# Side-chain preferences at a nanobody interface with PqqD

The starting design was a 122-residue nanobody (VHH) set against the strands and adjoining helices of coenzyme PQQ synthesis protein D (PqqD) from Actinomycetes. None of these binders was made or assayed, and all structures and binding effects are predictions.

Target sequence: MADIALSPFVTMIESEDGMVFLNQRTGRYWQLNGTGSEVVRLLLSGETVESAASRLQEKYPEASGQAVSDVRTLVRRLQAAKLLAR

Starting design: EVQLVESGGGLVQAGGSLRLFCAASGFTLSNYNVAWLRQAPGKRREWVAMIMYSGNTFYADSVKDRFTISRDNAKNTVSLQMNSLKPEDTAIYFCAALKVLSGIAFESKVHWGQGTQVTVSS

Predicted starting complex, target first:
């Protein structure tokens, strides 16, 4: 499985408030909240979807039944928006 | 009715300064993240600076310490002070207002301005 990476025409701005992505080809912006940003940081650092989900489950145990599905959904949305590459 | 208009562009000698303004009408800019971008001839549009609705500011490395983004909520504007300008800063400058929505991840509703030309001569 190829590592998840930022698409080459995408600018990513990280802050404590979340992340902002600019797709420089389409002119579209996406924003992530703090939780979404944490997931993306883990994936870009080389963690798998399952590993990132496990870290979220430890941090937010009340939502543990949804973590893998939520992470996969986030990745699919960002890939469909051409913000992440495989 | 929603409008975002850039102004303050022009021709300036290298080493000089310009101040760009981004004025919103039909919506409240203070509740938006606001970015400045620029596009030089034959190049991709590149990000320059952002001011978050929280007030935090961020800059591209190429402009850091030379450009300052700020907001004036009373006038519903964001400005970009550009100092120590270089010929490489020549571009059309655009502002973009990015609406913050609830949720983990969302595509931003973006209001774009028309752009203002900045030309820096050597």
């Amino acid at each position: 499985m190829a590592d998840i990476a930022l698409s080459p025409f995408v600018t990513m701005i990280e802050s404590e408030d979340g992340m902002v992505f600019l797709n420089q080809r389409t002119g579209r912006y996406w924003q992530l909240n703090g939780t979404g940003s944490e997931v993306v940081r883990l994936l870009l650092s080389g963690e798998t979807v399952e590993s990132a989900a496990s870290r979220l489950q430890e941090k937010y145990p009340e939502a543990s039944g949804q973590a893998v599905s939520d992470v996969r959904t986030l990745v699919r949305r960002l890939q469909a928006a051409k913000l992440l590459a495989r | 009715e929603v409008q975002l208009v850039e102004s303050g562009g022009g021709l300036v000698q290298a080493g000089g300064s310009l101040r760009l303004f981004c004025a919103a009408s039909g919506f409240t800019l203070s509740n938006y993240n606001v970015a400045w971008l620029r596009q030089a001839p034959g190049k991709r549009r590149e990000w320059v600076a952002m001011i978050m609705y929280s007030g935090n500011t961020f800059y591209a490395d190429s402009v850091k310490d030379r450009f300052t983004i700020s907001r004036d909520n009373a006038k519903n504007t964001v400005s970009l002070q550009m100092n120590s300008l270089k010929p490489e800063d020549t571009a059309i400058y655009f502002c973009a207002a990015l609406k913050v929505l609830s949720g983990i991840a969302f595509e931003s509703k973006v209001h774009w301005g028309q752009g203002t030309q900045v030309t820096v001569s050597s």

Numbering is sequential along each chain and follows no antibody scheme. The binder's CDR3 ran alongside a target strand, with Ile104, Phe106 and Ser108 pairing backbone to backbone with target Asn33, Gln31 and Tyr29, respectively. CDR2 lay over the target's Ile13 to Val20 segment, and framework residues added contacts nearby. Each mutant carried one swap in the binder and was compared with the running best from which it was made.

## CDR2 beside target Ile13

For p.Phe58Arg, the model expected binding to rise, and the swap was carried forward. Phe58 had rested against target Ile13 and Ser15. Arginine kept the Ile13 contact and added a hydrogen bond to the backbone of target Glu14, although binder Asn56 lost its bond to target Glu16. An available backbone group may have favored a polar partner over a phenyl ring.

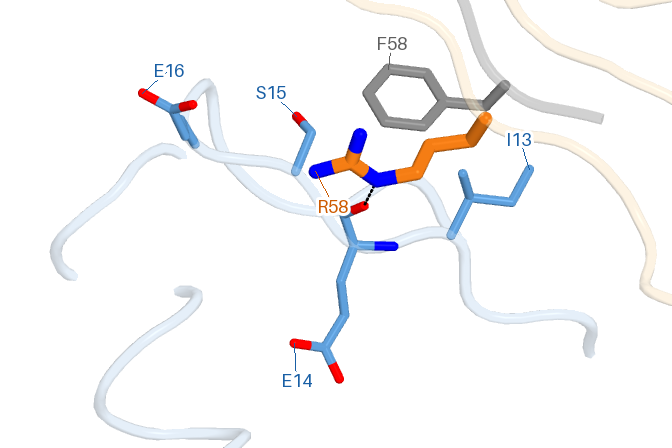
The p.Phe58Arg swap, with the old side chain in gray, the new one in orange, and target Ile13, Glu14, Ser15 and Glu16 in blue. Only one of the repeated predictions is pictured each time, with dashes for its possible hydrogen bonds; some don't hold up in repeat predictions, and the text doesn't count them.

## Contacts along the target's strands

For p.Val110Gly, the predicted verdict was unfavorable, so valine stayed. It had packed against target Tyr29, whereas glycine only grazed that residue and Gly27. Other CDR3 contacts with target Gln31 and Leu74 also disappeared, suggesting that valine both covered the aromatic ring and steadied the loop.

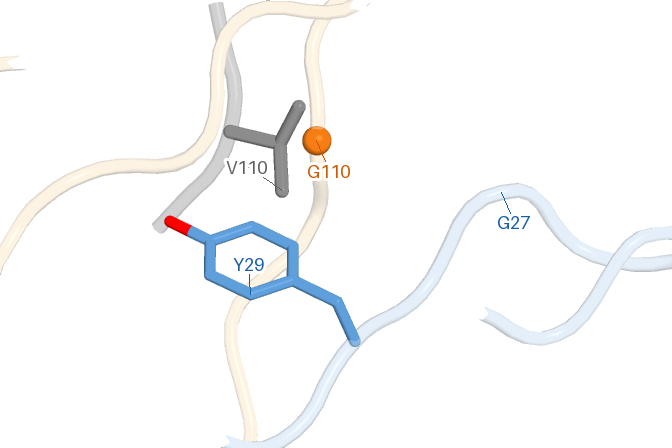
The p.Val110Gly swap beside target Gly27 and Tyr29.

The p.Phe106Gly swap was likely a wash for predicted binding and was not retained. Removing the ring ended its packing on target Gln31, but the backbone hydrogen bond to that residue survived, and binder Leu101 gained contact with it. This position seemed to contribute chiefly through its main chain.

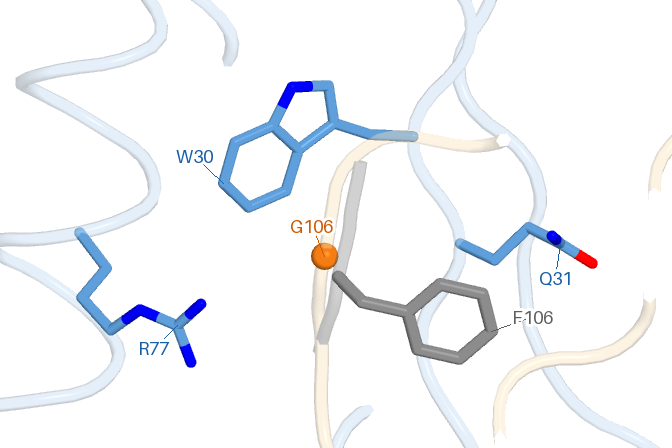
The p.Phe106Gly swap with target Trp30, Gln31 and Arg77.

Computed binding after p.Arg58Tyr was worse than that of the running best, which kept arginine. Arg58 had touched target Ile13 and bonded to the Glu14 backbone. The tyrosine mutant could not be placed reliably, so its contacts offered no explanation.

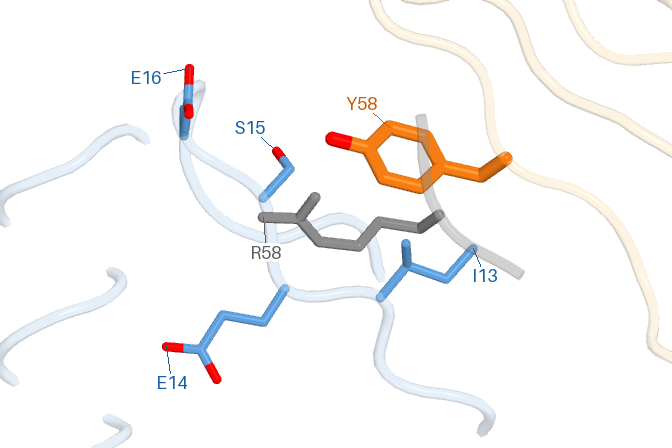
The p.Arg58Tyr swap near target Ile13 through Glu16.

In the modelled complex, p.Glu107Ala bound less favorably than the running best and was set aside. Alanine still touched target Trp30 but could not replace the glutamate's salt bridge to target Arg28. Binder Ala105 and Phe106 also lost packing, so the charge pair may have helped to seat this stretch of CDR3.

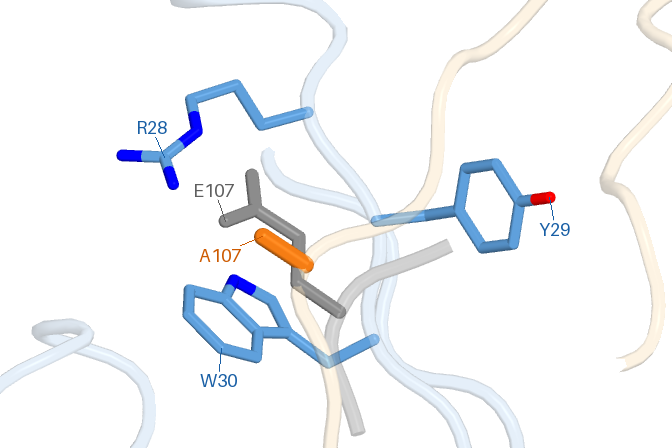
The p.Glu107Ala swap with target Arg28, Tyr29 and Trp30.

## CDR3 between strand and helix

In the p.Ala105Val mutant, the predicted interaction was preserved, and the running best remained unchanged. Alanine had contacted target Trp30 and Leu32, with a backbone hydrogen bond to Arg77. Valine packed against target Leu32, Leu74 and Arg77 but lacked that bond and the Trp30 contact, an apparently even exchange.

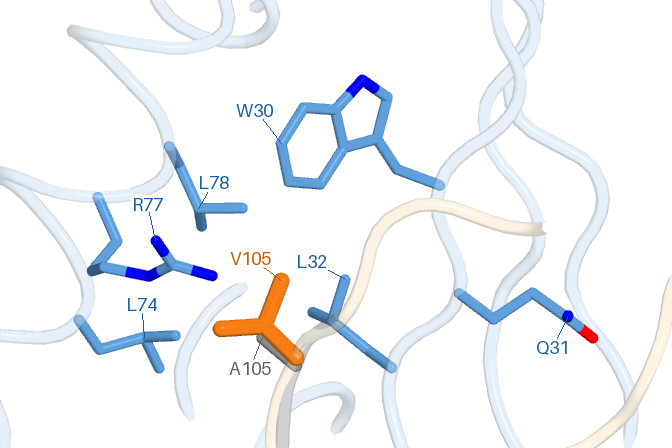
The p.Ala105Val swap among target Trp30, Leu32, Leu74 and Arg77.

## CDR2 around target Asp17

For p.Ser54Lys, the model expected binding to hold, and serine was kept. Its hydrogen bond to target Asp17 gave way to packing and a salt bridge with the same residue. The cost of desolvating and ordering a flexible lysine may have offset the attraction.

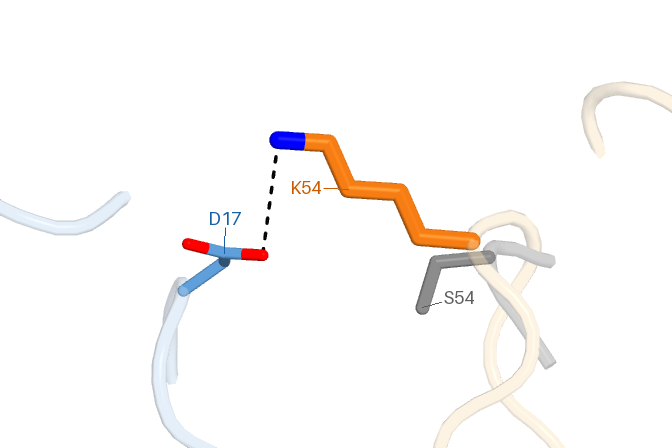
The p.Ser54Lys swap beside target Asp17.

The computed verdict on p.Met52Phe was favorable, and this mutant became the running best. Methionine had touched only target Ser15, while phenylalanine reached Ile13, Ser15, Asp17 and Val20. The broad, rigid ring probably covered this surface well enough to outweigh the loss of framework contacts with target Phe9 and Leu22.

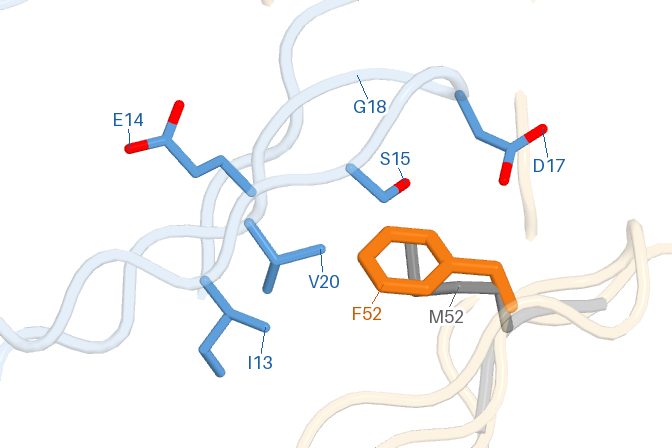
The p.Met52Phe swap with target Ile13, Ser15, Asp17 and Val20.

The p.Ser54Tyr swap was predicted to be a large setback and was dropped. Serine's hydrogen bond to target Asp17 was lost, and tyrosine made only glancing contact. Binder Phe52 and Tyr53 also lost their packing on Asp17. Since lysine had been tolerated, albeit before Phe52 was present, the difficulty was plausibly a rigid ring that supplied no replacement polar contact.

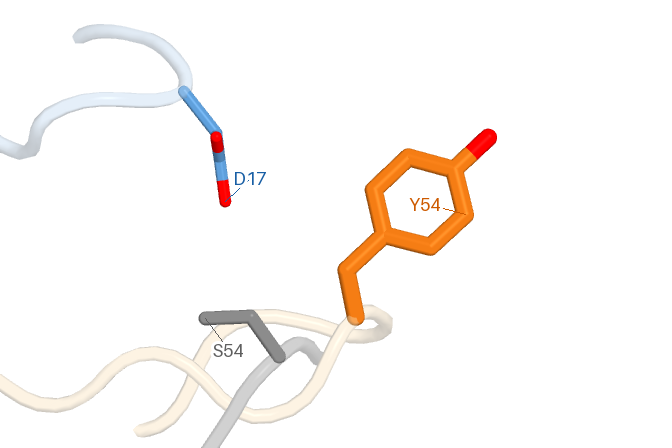
The p.Ser54Tyr swap beside target Asp17.

## CDR3 over target Tyr29 and Gln31

Predicted binding after p.Ser108Ile was worse than that of the running best, so serine remained. Isoleucine preserved the backbone pairing with target Tyr29 and added packing on Trp30, but it had no hydroxyl to bond with Gln31. Binder Leu98 and Lys99 lost their contacts with that glutamine too, suggesting that the branched side chain disturbed a closely fitted polar site.

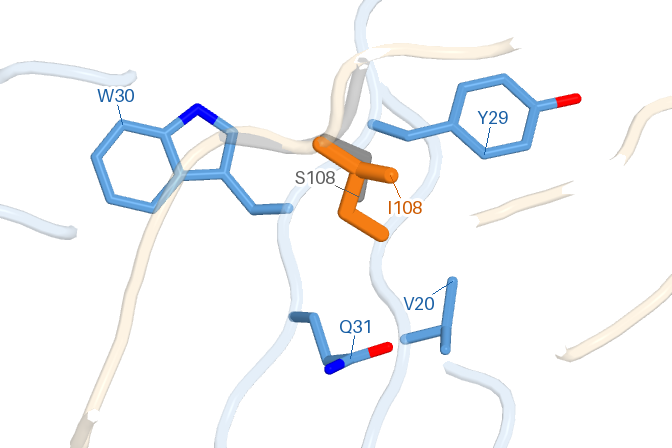
The p.Ser108Ile swap with target Val20, Tyr29, Trp30 and Gln31.

In the computed complex, p.Leu98Phe bound less favorably than the running best and was not taken forward. Phenylalanine kept leucine's contacts with target Tyr29 and Gln31 and also reached Val20. The contacts therefore did not account for the decline.

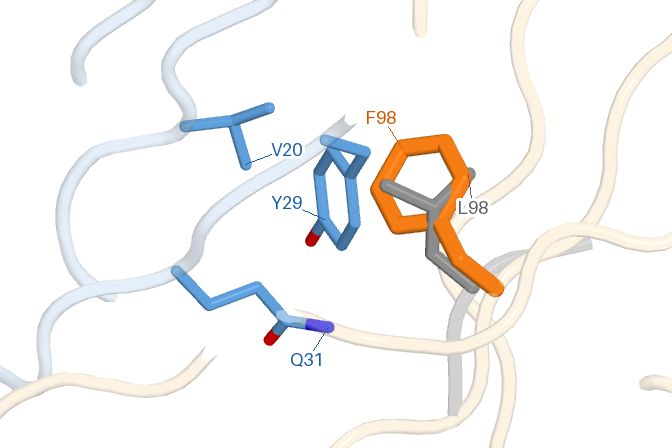
The p.Leu98Phe swap with target Val20, Tyr29 and Gln31.

## CDR2 over target Ser15

In the p.Phe52Trp mutant, the modelled interaction was maintained, and phenylalanine stayed. Tryptophan likewise covered target Ile13, Ser15 and Asp17, exchanging Val20 for Glu14. Either aromatic side chain appeared able to span the patch.

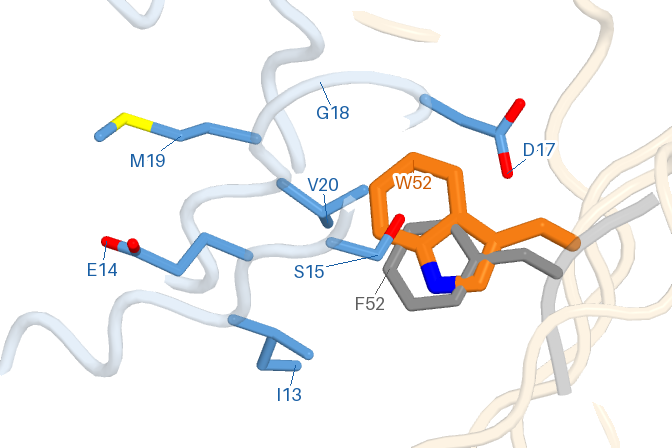
The p.Phe52Trp swap with target Ile13, Glu14, Ser15, Asp17 and Val20.

For p.Phe52Leu, the model expected binding to fall sharply, and the swap was discarded. Leucine retained only target Ser15, giving up Ile13, Asp17 and Val20. Taken with methionine and tryptophan, this suggested that hydrophobicity alone was insufficient and that the site favored a wide, flat face.

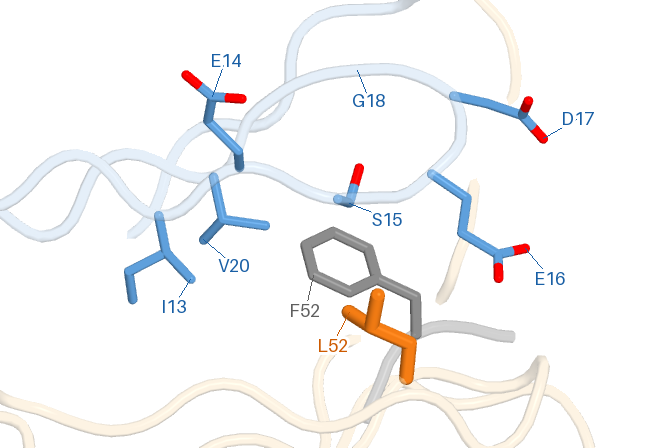
The p.Phe52Leu swap with target Ile13, Ser15, Asp17 and Val20.

## CDR3 facing the target's C-terminal helix

For p.Ala105Phe, the predicted verdict was favorable, and the swap joined Arg58 and Phe52 in the running best. Phenylalanine kept alanine's contacts with target Trp30 and Leu32 and its backbone hydrogen bond to Arg77. It also packed against target Leu74, Arg77, Leu78, Ala81 and Leu83. The ring apparently filled a largely hydrophobic pocket between strand and helix, where valine had merely traded contacts.

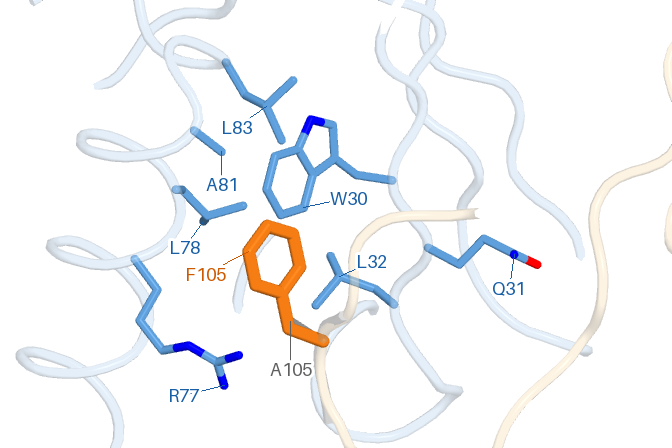
The p.Ala105Phe swap among target Trp30, Leu32, Arg77, Leu78, Ala81 and Leu83.

## CDR2 at the target Glu14 backbone

The p.Arg58Asn swap was likely an improvement in predicted binding and was carried forward. Asparagine gave up arginine's packing on target Ile13 and Ser15 but kept the hydrogen bond to the Glu14 backbone, while binder Phe52 gained contact with Glu14. A short amide may have made the same bond with less loss of conformational freedom.

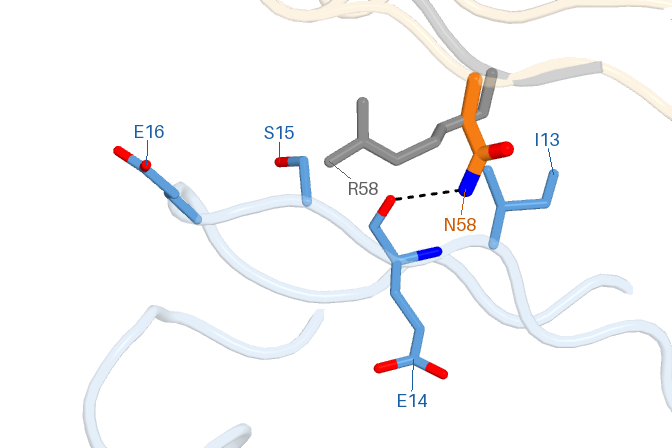
The p.Arg58Asn swap near target Ile13 through Glu16.

## CDR3 beside target Asn33

Modelled binding after p.Ile104Tyr was worse than that of the running best, and isoleucine was retained. Tyrosine preserved the backbone pairing with target Asn33 and added a hydrogen bond to target Arg77, but it no longer packed on Asn33. Binder Leu98 also lost contact with target Gln31. The new bond, perhaps competing with water, seemed not to repay these losses.

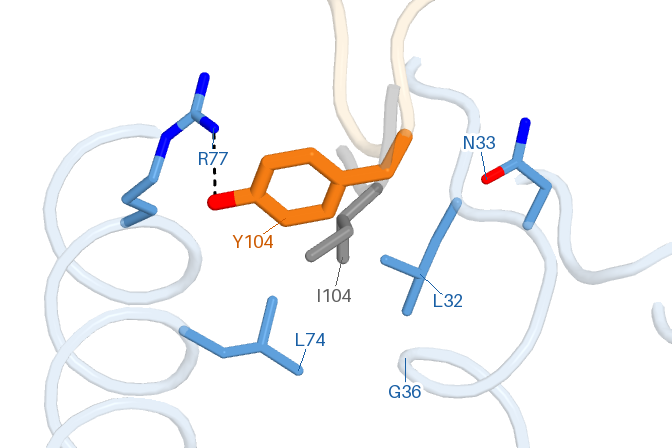
The p.Ile104Tyr swap with target Leu32, Asn33, Gly36, Leu74 and Arg77.

## The interface as a whole

The best design overall was p.Met52Phe + p.Phe58Asn + p.Ala105Phe. It was predicted to bind far better than the starting design, and its interface was modelled with confidence.

Final design: EVQLVESGGGLVQAGGSLRLFCAASGFTLSNYNVAWLRQAPGKRREWVAMIFYSGNTNYADSVKDRFTISRDNAKNTVSLQMNSLKPEDTAIYFCAALKVLSGIFFESKVHWGQGTQVTVSS

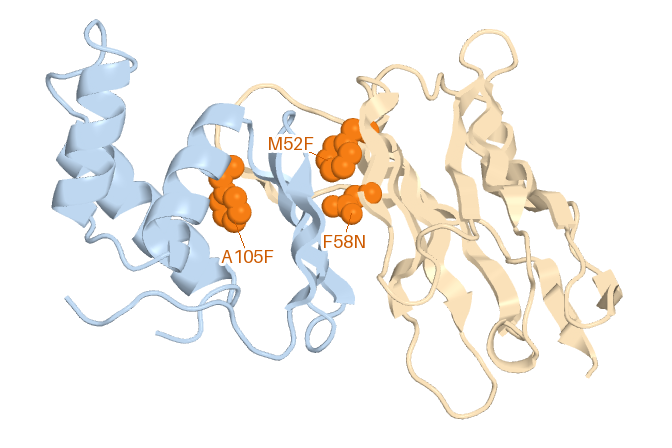
The final complex, with the target in pale blue, the binder in pale orange, and the side chains that differ from the start as orange spheres.

The predictions favored a binder that paired its CDR3 backbone with the target's Tyr29 to Asn33 segment and placed aromatic rings at two sites. At binder position 105, phenylalanine suited the pocket between strand and helix. At position 52, phenylalanine or tryptophan suited the surface around target Ile13 and Ser15. The preferred polar partners were binder Asn58 for the target Glu14 backbone, Ser54 or Lys54 for target Asp17, Glu107 for target Arg28, and Ser108 for target Gln31. Aliphatic side chains were favored at binder positions 98, 104 and 110, while the ring at 106 appeared dispensable.

The same predictions argued against leucine or methionine at binder position 52, removal of the charge at 107, isoleucine at 108 and glycine at 110. They also disfavored the aromatic residues tried at 54, 58, 98 and 104, supporting added bulk only where it covered more of the target while leaving neighboring polar contacts intact, as at 52 and 105.